Scientist: The target is a bacterial DUF1844 domain-containing protein, with this sequence: MAEAPPSTVSFTAFVLSLAQAAAVHFGDRPDSSTGQKTTDLDAARQMIDTLAMIDEKIRGNLIIQERQLIEQLLYELRMKYVEMTQR

The starting binder is an antibody Fv: VH: EVQLVESGGGLVRPGRSLRLSCTVSGFDFEFLWISWVRQAPGKGLEWISFIRNFLSDETKEYAASVKGRFTISRDDSKNIAYLQMNSLKTEDTAVYYCTRLIPGPGSGPNFYGMDVWGQGTTVTVSS VL: DIQMTQSPSSLSASVGDRVTITCRTSQDSDNYQAWYQQKPGKAPKLLIFDNKPYDTGVPSRFSGSGSGTVFTLTISSLQPEDFAAYYCQQNYGGIITFGQGTRLEIK

Computed backbone of the complex, before any changes:
């Protein structure tokens, strides 16, 4: 853990990449390839469901900070999704 | 992993302003929740403010002791959180810590912890 | 609003002693409490979160317990590195409150 490779691949970086994809699909961030902000709530839900599936599959294999990060992200993304579907 | 470094402390006269910065290194700052806690000389810890991330529209909370005088903010493009302190009083003299705020377990809305702390920056308000 | 009282405010103890620090609130909480350890000249560290050790780096001699309005931190066999200040933390309605602290000193 103390000797992890620099930031090219890590569980935290992977989880954050899914959260970034969800943020793009919520329209909060521009798509990196087009530079445009669009809203696609179905795609946002897919990112959330992907995070939830990963959380379930890896249960018990995370250090505390990784666990806290994925739990925070799932909470926030789910609340955002509900808000966006309610207008 | 996540590291927090405070800056901007110093000596300032009462009634003046000061802006503290919390520079965050590690992973994507835009997803972190940030809190400020202060500790007056020889005293205990006092929570000051927190700011959530863009997903919750940067929801902010303030302790009653600073509400209306202090403003928390963030610049996600620079990985910095700020505490703007206006109308400073001698009782604002403290070491100010920047912290990572985390939610409690489950879906309960209002339990928080602070699991990563900076080393603090000292603010002295004196004539 | 919420009053929090941490006791004792100061305690002298010997290595090997069992130490109990209590935090009382004026209103019932959600049974979640955090405890922080602060050594002189250092930033606080999260020790107990949700009444459990925060991570595997927290020695097993530290435990949290309690519910409602009374929460305790127990150190079952005090070690030299445990002499520090300890703070409980609660939150109510989005507002975070610390106890006033307990200074644990070597006898």
């Amino acid at each position: 853990m103390a000797e992890a490779p620099p930031s090219t691949v890590s569980f935290t970086a992977f989880v954050l990449s899914l959260a970034q994809a969800a943020a793009v699909h919520f329209g909060d961030r521009p798509d990196s390839s087009t530079g445009q902000k669009t809203t696609d709530l179905d795609a946002a839900r897919q990112m959330i469901d992907t995070l939830a599936m990963i959380d379930e599959k890896i249960r018990g294999n995370l250090i505390i900070q990784e666990r806290q990060l994925i739990e925070q992200l799932l909470y926030e993304l789910r609340m955002k999704y509900v808000e966006m579907t309610q207008r | 992993e996540v590291q927090l470094v405070e800056s901007g402390g110093g000596l300032v006269r009462p009634g003046r302003s000061l802006r503290l910065s919390c520079t965050v290194s590690g992973f994507d700052f835009e997803f972190l929740w940030i809190s400020w806690v202060r500790q007056a000389p020889g005293k205990g810890l006092e929570w000051i403010s927190f700011i959530r991330n863009f997903l919750s529209d940067e929801t902010k909370e303030y302790a009653a002791s600073v509400k209306g005088r202090f403003t928390i903010s963030r610049d996600d493009s620079k990985n910095i959180a700020y505490l703007q302190m206006n109308s400073l009083k001698t009782e604002d003299t403290a070491v100010y810590y920047c912290t990572r705020l985390i939610p409690g377990p489950g879906s309960g809305p209002n339990f928080y912890g602070m699991d990563v702390w900076g080393q603090g920056t000292t603010v002295t308000v004196s004539s | 609003d919420i009053q929090m009282t941490q006791s004792p405010s100061s305690l002298s103890a010997s290595v090997g002693d069992r130490v109990t620090i209590t935090c009382r609130t004026s209103q019932d909480s959600d049974n979640y409490q955090a405890w922080y350890q602060q050594k002189p000249g250092k930033a606080p560290k999260l020790l107990i979160f949700d009444n459990k050790p925060y991570d595997t780096g927290v020695p097993s001699r530290f435990s949290g317990s309690g519910s409602g309005t009374v929460f305790t931190l127990t150190i079952s066999s005090l070690q030299p590195e445990d002499f520090a200040a300890y703070y409980c933390q609660q939150n109510y309605g989005g507002i975070i409150t610390f106890g006033q602290g307990t200074r644990l000193e070597i006898k």

Where do they meet?

Colleague: The site is mostly helical, taking in target residues around Leu16 and from Ile64 onward, plus the loop residues Asp28 and Arg29. Numbering is sequential along each chain, without an antibody scheme. All structures and outcomes here are computed predictions, not measurements.

Scientist: The first variant combines heavy F31L, F54R and P103V. What do the original residues touch?

Colleague: Heavy Phe31 lies against target Leu16, Ala19, Gln20 and Leu73, with a backbone hydrogen bond to Gln72. Heavy Phe54 meets target Ala23, Asp28 and Arg29, and heavy Pro103 meets target Gln72. The variant ranks far worse than the start and has no reliable pose. Losing two aromatic rings may be responsible, but the edits can't be separated.

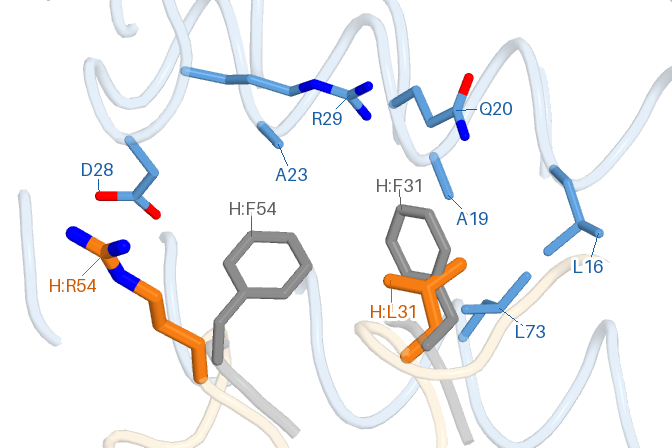
Heavy F31L and F54R near target Leu16, Ala23, Arg29 and Leu73, with old side chains gray, new ones orange and target residues blue. Only one of the repeated predictions is pictured each time, with dashes for its possible hydrogen bonds; the text counts only contacts that most of the models share.

Scientist: What about heavy L55E alone?

Colleague: Heavy Leu55 rests against target Glu76 and Leu77. With glutamate there, the design ranks far worse, and its placement is uncertain. The likely reason is that a nonpolar contact gives way to a negative charge beside an acidic target residue.

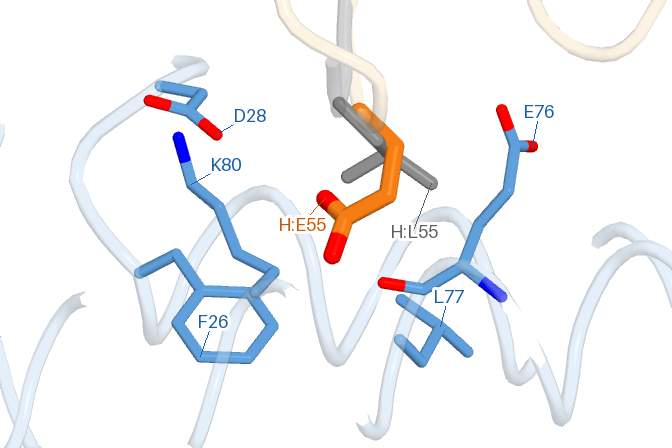
Heavy L55E laid onto the earlier pose, with target Glu76, Leu77 and Lys80.

Scientist: And heavy N53I with heavy V116N?

Colleague: Heavy Asn53 hydrogen-bonds to target Glu76, while heavy Val116 makes no lasting target contact. The pair ranks far worse, leaving no trustworthy contacts to inspect. Isoleucine's side chain cannot form that bond, which may matter, though V116N could also disturb the antibody itself.

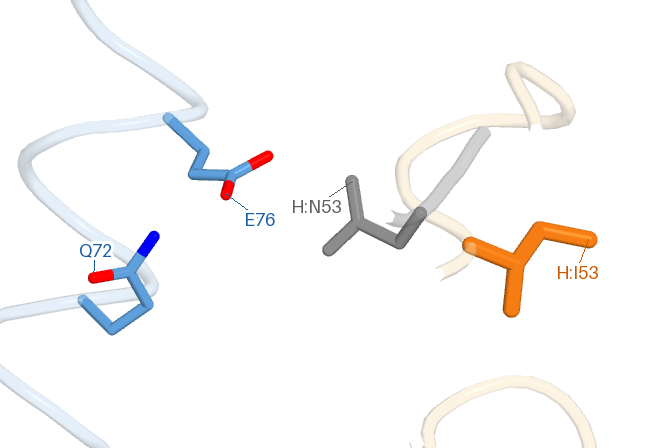
Heavy N53I beside target Gln72 and Glu76.

Scientist: How does heavy F31V fare by itself?

Colleague: It replaces the ring lying among target Leu16, Ala19, Gln20 and Leu73. This single edit ranks far worse, with no dependable pose. Valine is still hydrophobic, so I infer that this patch also needs the reach and broad surface of phenylalanine.

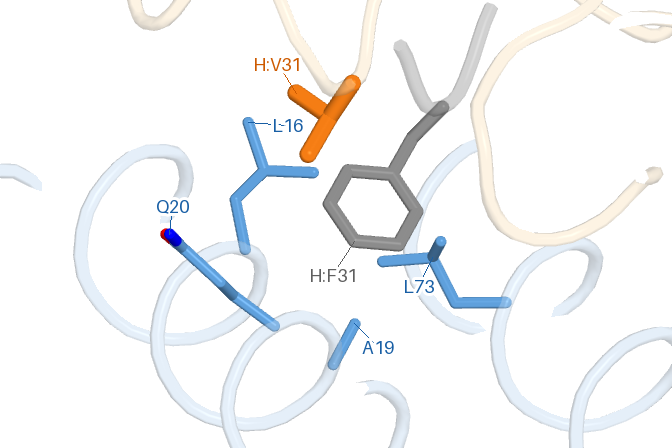
Heavy F31V with target Leu16, Ala19, Gln20 and Leu73.

Scientist: What happens with heavy P105V?

Colleague: Heavy Pro105, in CDR-H3, has no consistent contact with the target. The variant ranks better than the start and becomes the best design so far, so P105V carries forward. The valine touches target Gln68. That added packing probably helps, and removing proline's backbone constraint may let the loop settle closer.

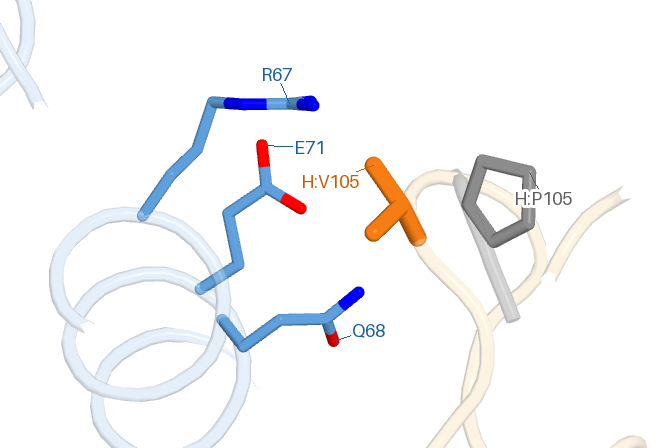
Heavy P105V near target Arg67, Gln68 and Glu71.

Scientist: On that background, what do heavy E30F and N53R do?

Colleague: Heavy Glu30 forms a salt bridge with target Arg29, and heavy Asn53 bonds to target Glu76. The result ranks far worse than the best design so far and can't be placed with confidence. Phenylalanine forfeits the charge pair. Arginine could in principle pair with target Glu76, but may be too long here.

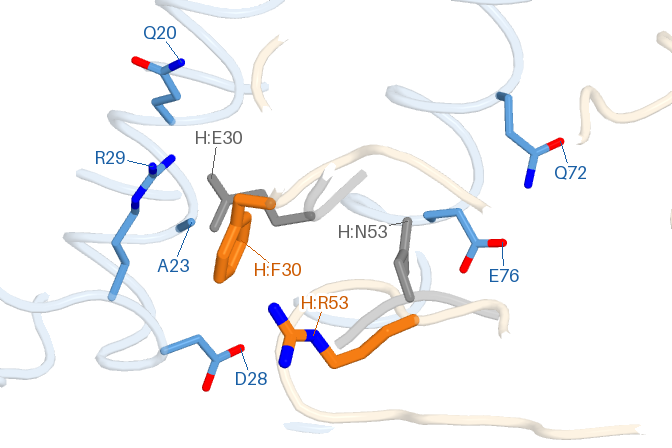
Heavy E30F and N53R with target Arg29, Gln72 and Glu76.

Scientist: Next come heavy F27L, W33N and L55R.

Colleague: Heavy Phe27 contacts target Thr12 and Leu16. Heavy Trp33 leans on target Gln72 and Glu76, hydrogen-bonding to the latter, and heavy Leu55 touches target Glu76 and Leu77. Together the edits rank far worse, and no clear pose emerges. Shrinking one hydrophobic side chain and making two others polar plausibly removes too much packing.

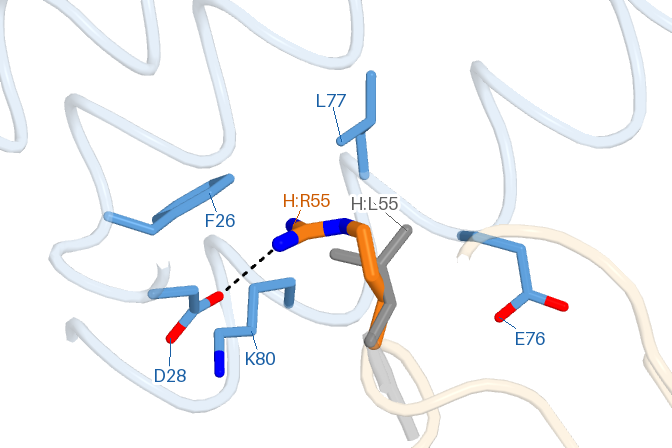
Heavy L55R beside target Glu76, Leu77 and Lys80.

Scientist: What about heavy E30D and L55Q with light D55M?

Colleague: Heavy Glu30 pairs with target Arg29, heavy Leu55 covers target Glu76 and Leu77, and light Asp55 hydrogen-bonds to target Gln65. This variant ranks far worse, its contacts unresolved. Aspartate keeps the charge but may fall short of the arginine, glutamine is more polar than leucine, and methionine lacks a carboxylate. Any of these could contribute.

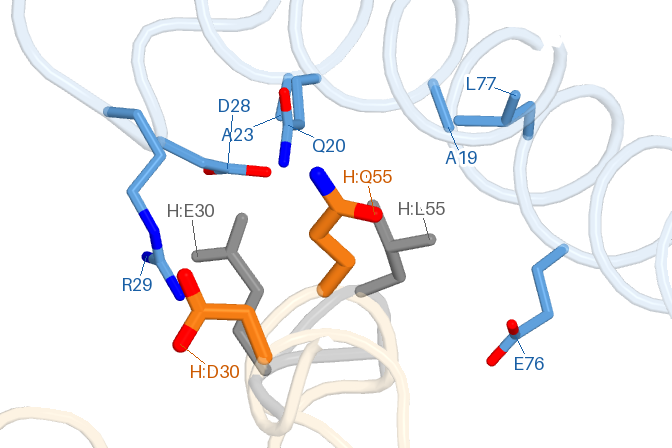
Heavy L55Q and E30D laid onto the earlier pose, with target Arg29, Glu76 and Leu77.

Scientist: Suppose heavy F27L and W33E come with light F49L.

Colleague: Heavy Phe27 touches target Thr12 and Leu16, heavy Trp33 engages target Gln72 and Glu76, and light Phe49, a framework residue, meets target Gln68. The combination ranks far worse, without a convincing pose. Three aromatic rings disappear, and the new glutamate may be repelled by target Glu76.

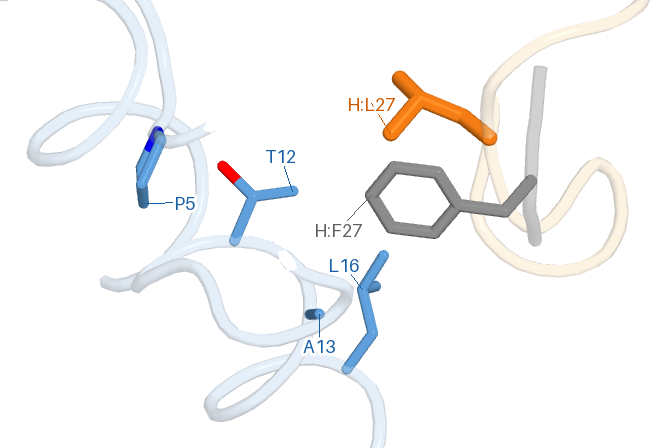
Heavy F27L near target Thr12, Ala13 and Leu16.

Scientist: How about heavy S56M and E58A with light Y92L?

Colleague: None of the old residues, two in CDR-H2 and one in CDR-L3, touches the target steadily. This variant ranks better, and all three edits join the best design so far. Heavy Met56 now lies against target Glu76, and heavy Val105 also reaches target Glu71. Heavy Ala58 and light Leu92 make no steady contact, so any part they play is unexplained. The added packing may help, as might removing a negative charge from a loop facing target Glu76.

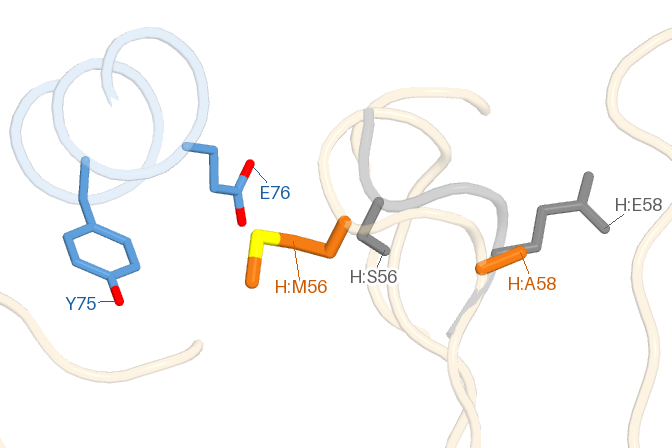
Heavy S56M and E58A with target Tyr75 and Glu76.

Scientist: From there, what do heavy F27H and E30K with light Y54G give?

Colleague: Heavy Phe27 now contacts target Leu16 and Leu69, heavy Glu30 keeps its salt bridge to target Arg29, and light Tyr54 rests on target Ile64 and Gln65. The variant ranks far worse, with no reliable placement. Lysine would face a like charge, histidine is more polar than phenylalanine, and glycine has no side chain, so several contacts probably suffer.

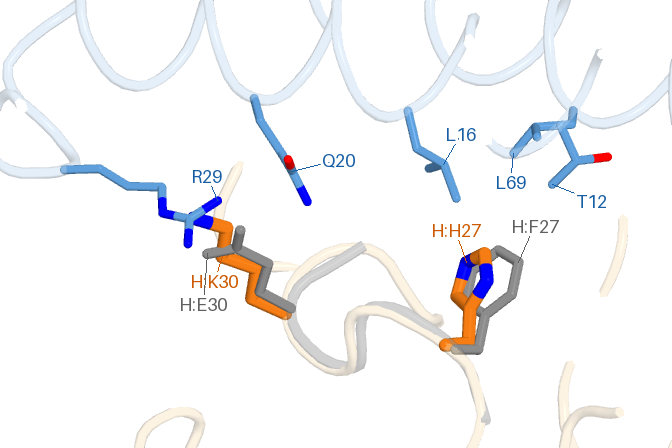
Heavy F27H and E30K laid onto the earlier pose, with target Leu16, Arg29 and Leu69.

Scientist: And heavy W33D alone?

Colleague: Heavy Trp33 hydrogen-bonds to target Glu76. Aspartate in its place ranks far worse and leaves the pose in doubt. Tryptophan's ring NH can donate a hydrogen bond to a carboxylate, whereas aspartate would likely repel one and leave a gap where the ring sits.

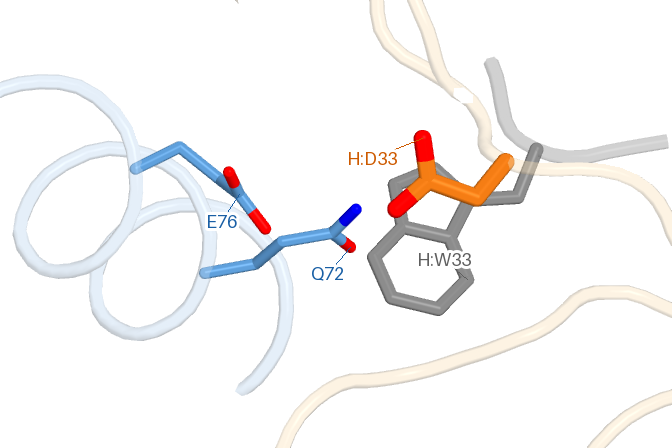
Heavy W33D beside target Gln72 and Glu76.

Scientist: What follows from heavy E30L, N53K and V105P?

Colleague: Heavy Glu30 pairs with target Arg29, heavy Asn53 bonds to target Glu76, and heavy Val105 touches target Gln68 and Glu71. These edits rank far worse, and the new contacts can't be read. Giving up both the salt bridge and the helpful valine is a plausible cause, which leaves lysine's own effect unknown.

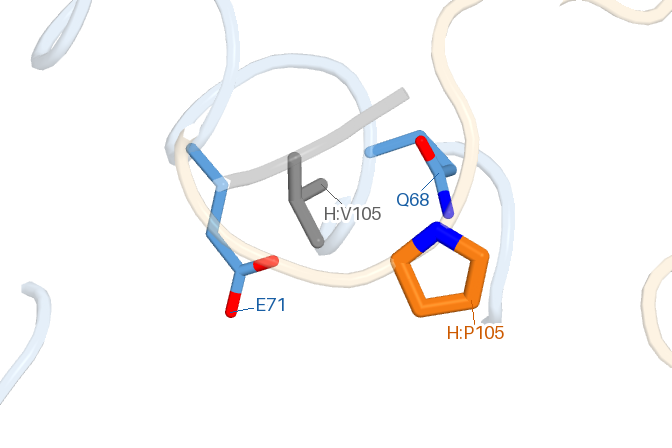
Heavy V105P laid onto the earlier pose, with target Gln68 and Glu71.

Scientist: What if heavy E30L and V105P come with heavy M56D instead?

Colleague: Besides those contacts with target Arg29, Gln68 and Glu71, this alters the methionine lying on target Glu76. It too ranks far worse, with no settled pose, so keeping heavy Asn53 doesn't rescue this combination. The shared edits may be enough to explain it, and an aspartate near target Glu76 could add repulsion.

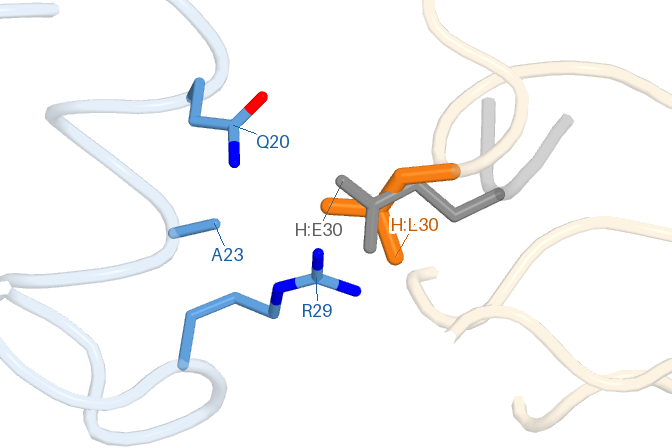
Heavy E30L near target Gln20, Ala23 and Arg29.

Scientist: How do heavy D28T, N53Y and P103H fare?

Colleague: Heavy Asp28 touches target Leu16 and hydrogen-bonds to target Gln20. Heavy Asn53 bonds to target Glu76, and heavy Pro103 sits against target Gln72. The set ranks far worse, and its position on the target is unclear. Two hydrogen bonds are at risk, and tyrosine may crowd a space suited to asparagine.

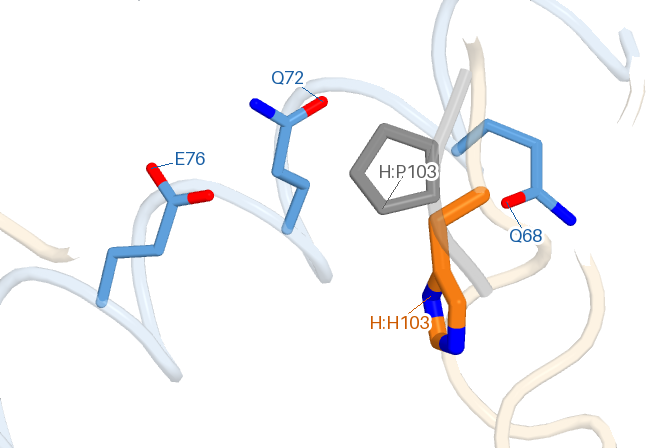
Heavy P103H laid onto the earlier pose, with target Gln68, Gln72 and Glu76.

Scientist: And heavy F31T with light F49S?

Colleague: Heavy Phe31 covers target Leu16, Ala19, Gln20 and Leu73, while light Phe49 meets target Gln68. With both replaced, the design ranks far worse and lacks a credible pose. Small polar side chains probably can't stand in for these rings. Threonine is about the size of valine, which also ranks far worse at heavy position 31.

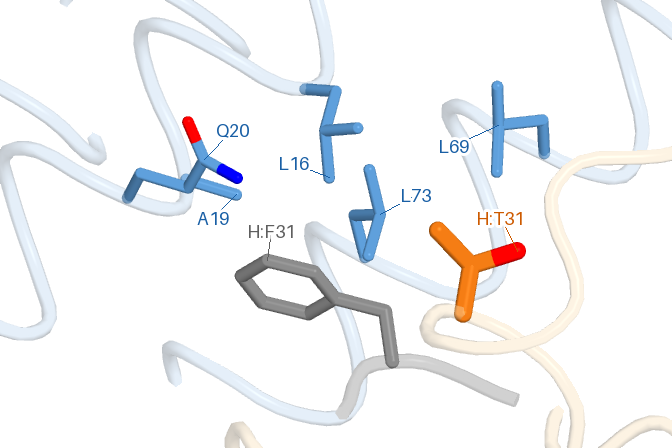
Heavy F31T with target Leu16, Ala19, Gln20 and Leu73.

Scientist: What about heavy P103M with light N51G?

Colleague: Heavy Pro103 touches target Gln72, and light Asn51 has no regular target contact. This variant ranks far better than the best design so far, and both edits are kept. Heavy Met103 lies against target Gln72 and Tyr75 and makes backbone hydrogen bonds to target Gln68 and Gln72. Heavy Ile102 gains contact with target Gln68, heavy Val105 reaches target Tyr75, and light Tyr54 adds a backbone hydrogen bond to target Gln65.

Replacing proline frees a backbone NH, and methionine's flexible side chain may fit along the helix. Valine and histidine free that NH too, yet their variants rank far worse, so the side chain or the accompanying edits presumably matter. Light Gly51 makes no steady contact but could help reshape its loop, so neither edit gets sole credit.

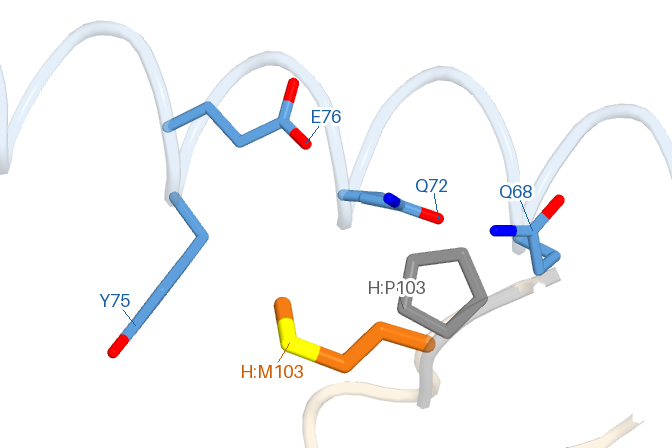
Heavy P103M with target Gln68, Gln72, Tyr75 and Glu76.

Scientist: Which design is best overall?

Colleague: That last variant, which ranks far better than the start and has a confidently predicted interface. It carries heavy S56M, E58A, P103M and P105V, plus light N51G and Y92L: VH: EVQLVESGGGLVRPGRSLRLSCTVSGFDFEFLWISWVRQAPGKGLEWISFIRNFLMDATKEYAASVKGRFTISRDDSKNIAYLQMNSLKTEDTAVYYCTRLIMGVGSGPNFYGMDVWGQGTTVTVSS VL: DIQMTQSPSSLSASVGDRVTITCRTSQDSDNYQAWYQQKPGKAPKLLIFDGKPYDTGVPSRFSGSGSGTVFTLTISSLQPEDFAAYYCQQNLGGIITFGQGTRLEIK

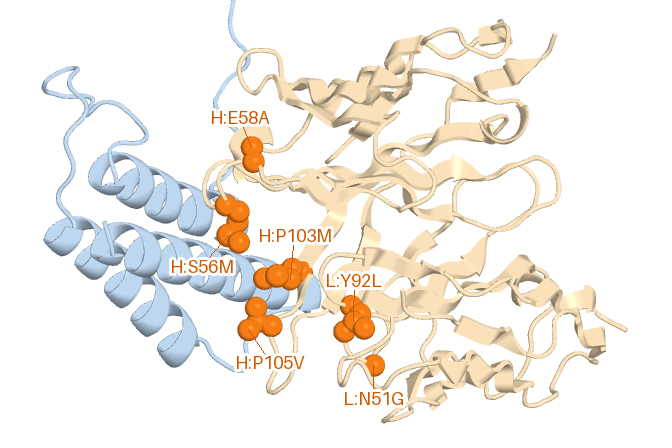
The whole final complex, with the target pale blue, the binder pale orange and side chains that differ from the start as orange spheres.

Scientist: So what does this target want from a binder?

Colleague: The predictions favor a large aromatic side chain at heavy 31, over target Leu16, Ala19 and Leu73, with heavy Phe27 and Phe54 covering nearby surface. Around target Glu76 they favor neutral hydrogen-bond donors, heavy Trp33 and Asn53, together with nonpolar heavy Leu55 and Met56. Acidic residues fit where they have partners: heavy Glu30 with target Arg29, and heavy Asp28 with target Gln20.

Along target Gln68 to Tyr75, the favored CDR-H3 has hydrophobic heavy Ile102, Met103 and Val105, with a backbone free to hydrogen-bond. Light Phe49 and Tyr54 extend the interface over target Gln68, Gln65 and Ile64.

Single edits argue most clearly against shrinking heavy 31, placing an acid at heavy 33 or 55, and keeping proline at heavy 105. The predictions also favor leaving heavy Glu30, Asn53 and the other interface aromatics intact, though that evidence comes only from combined edits.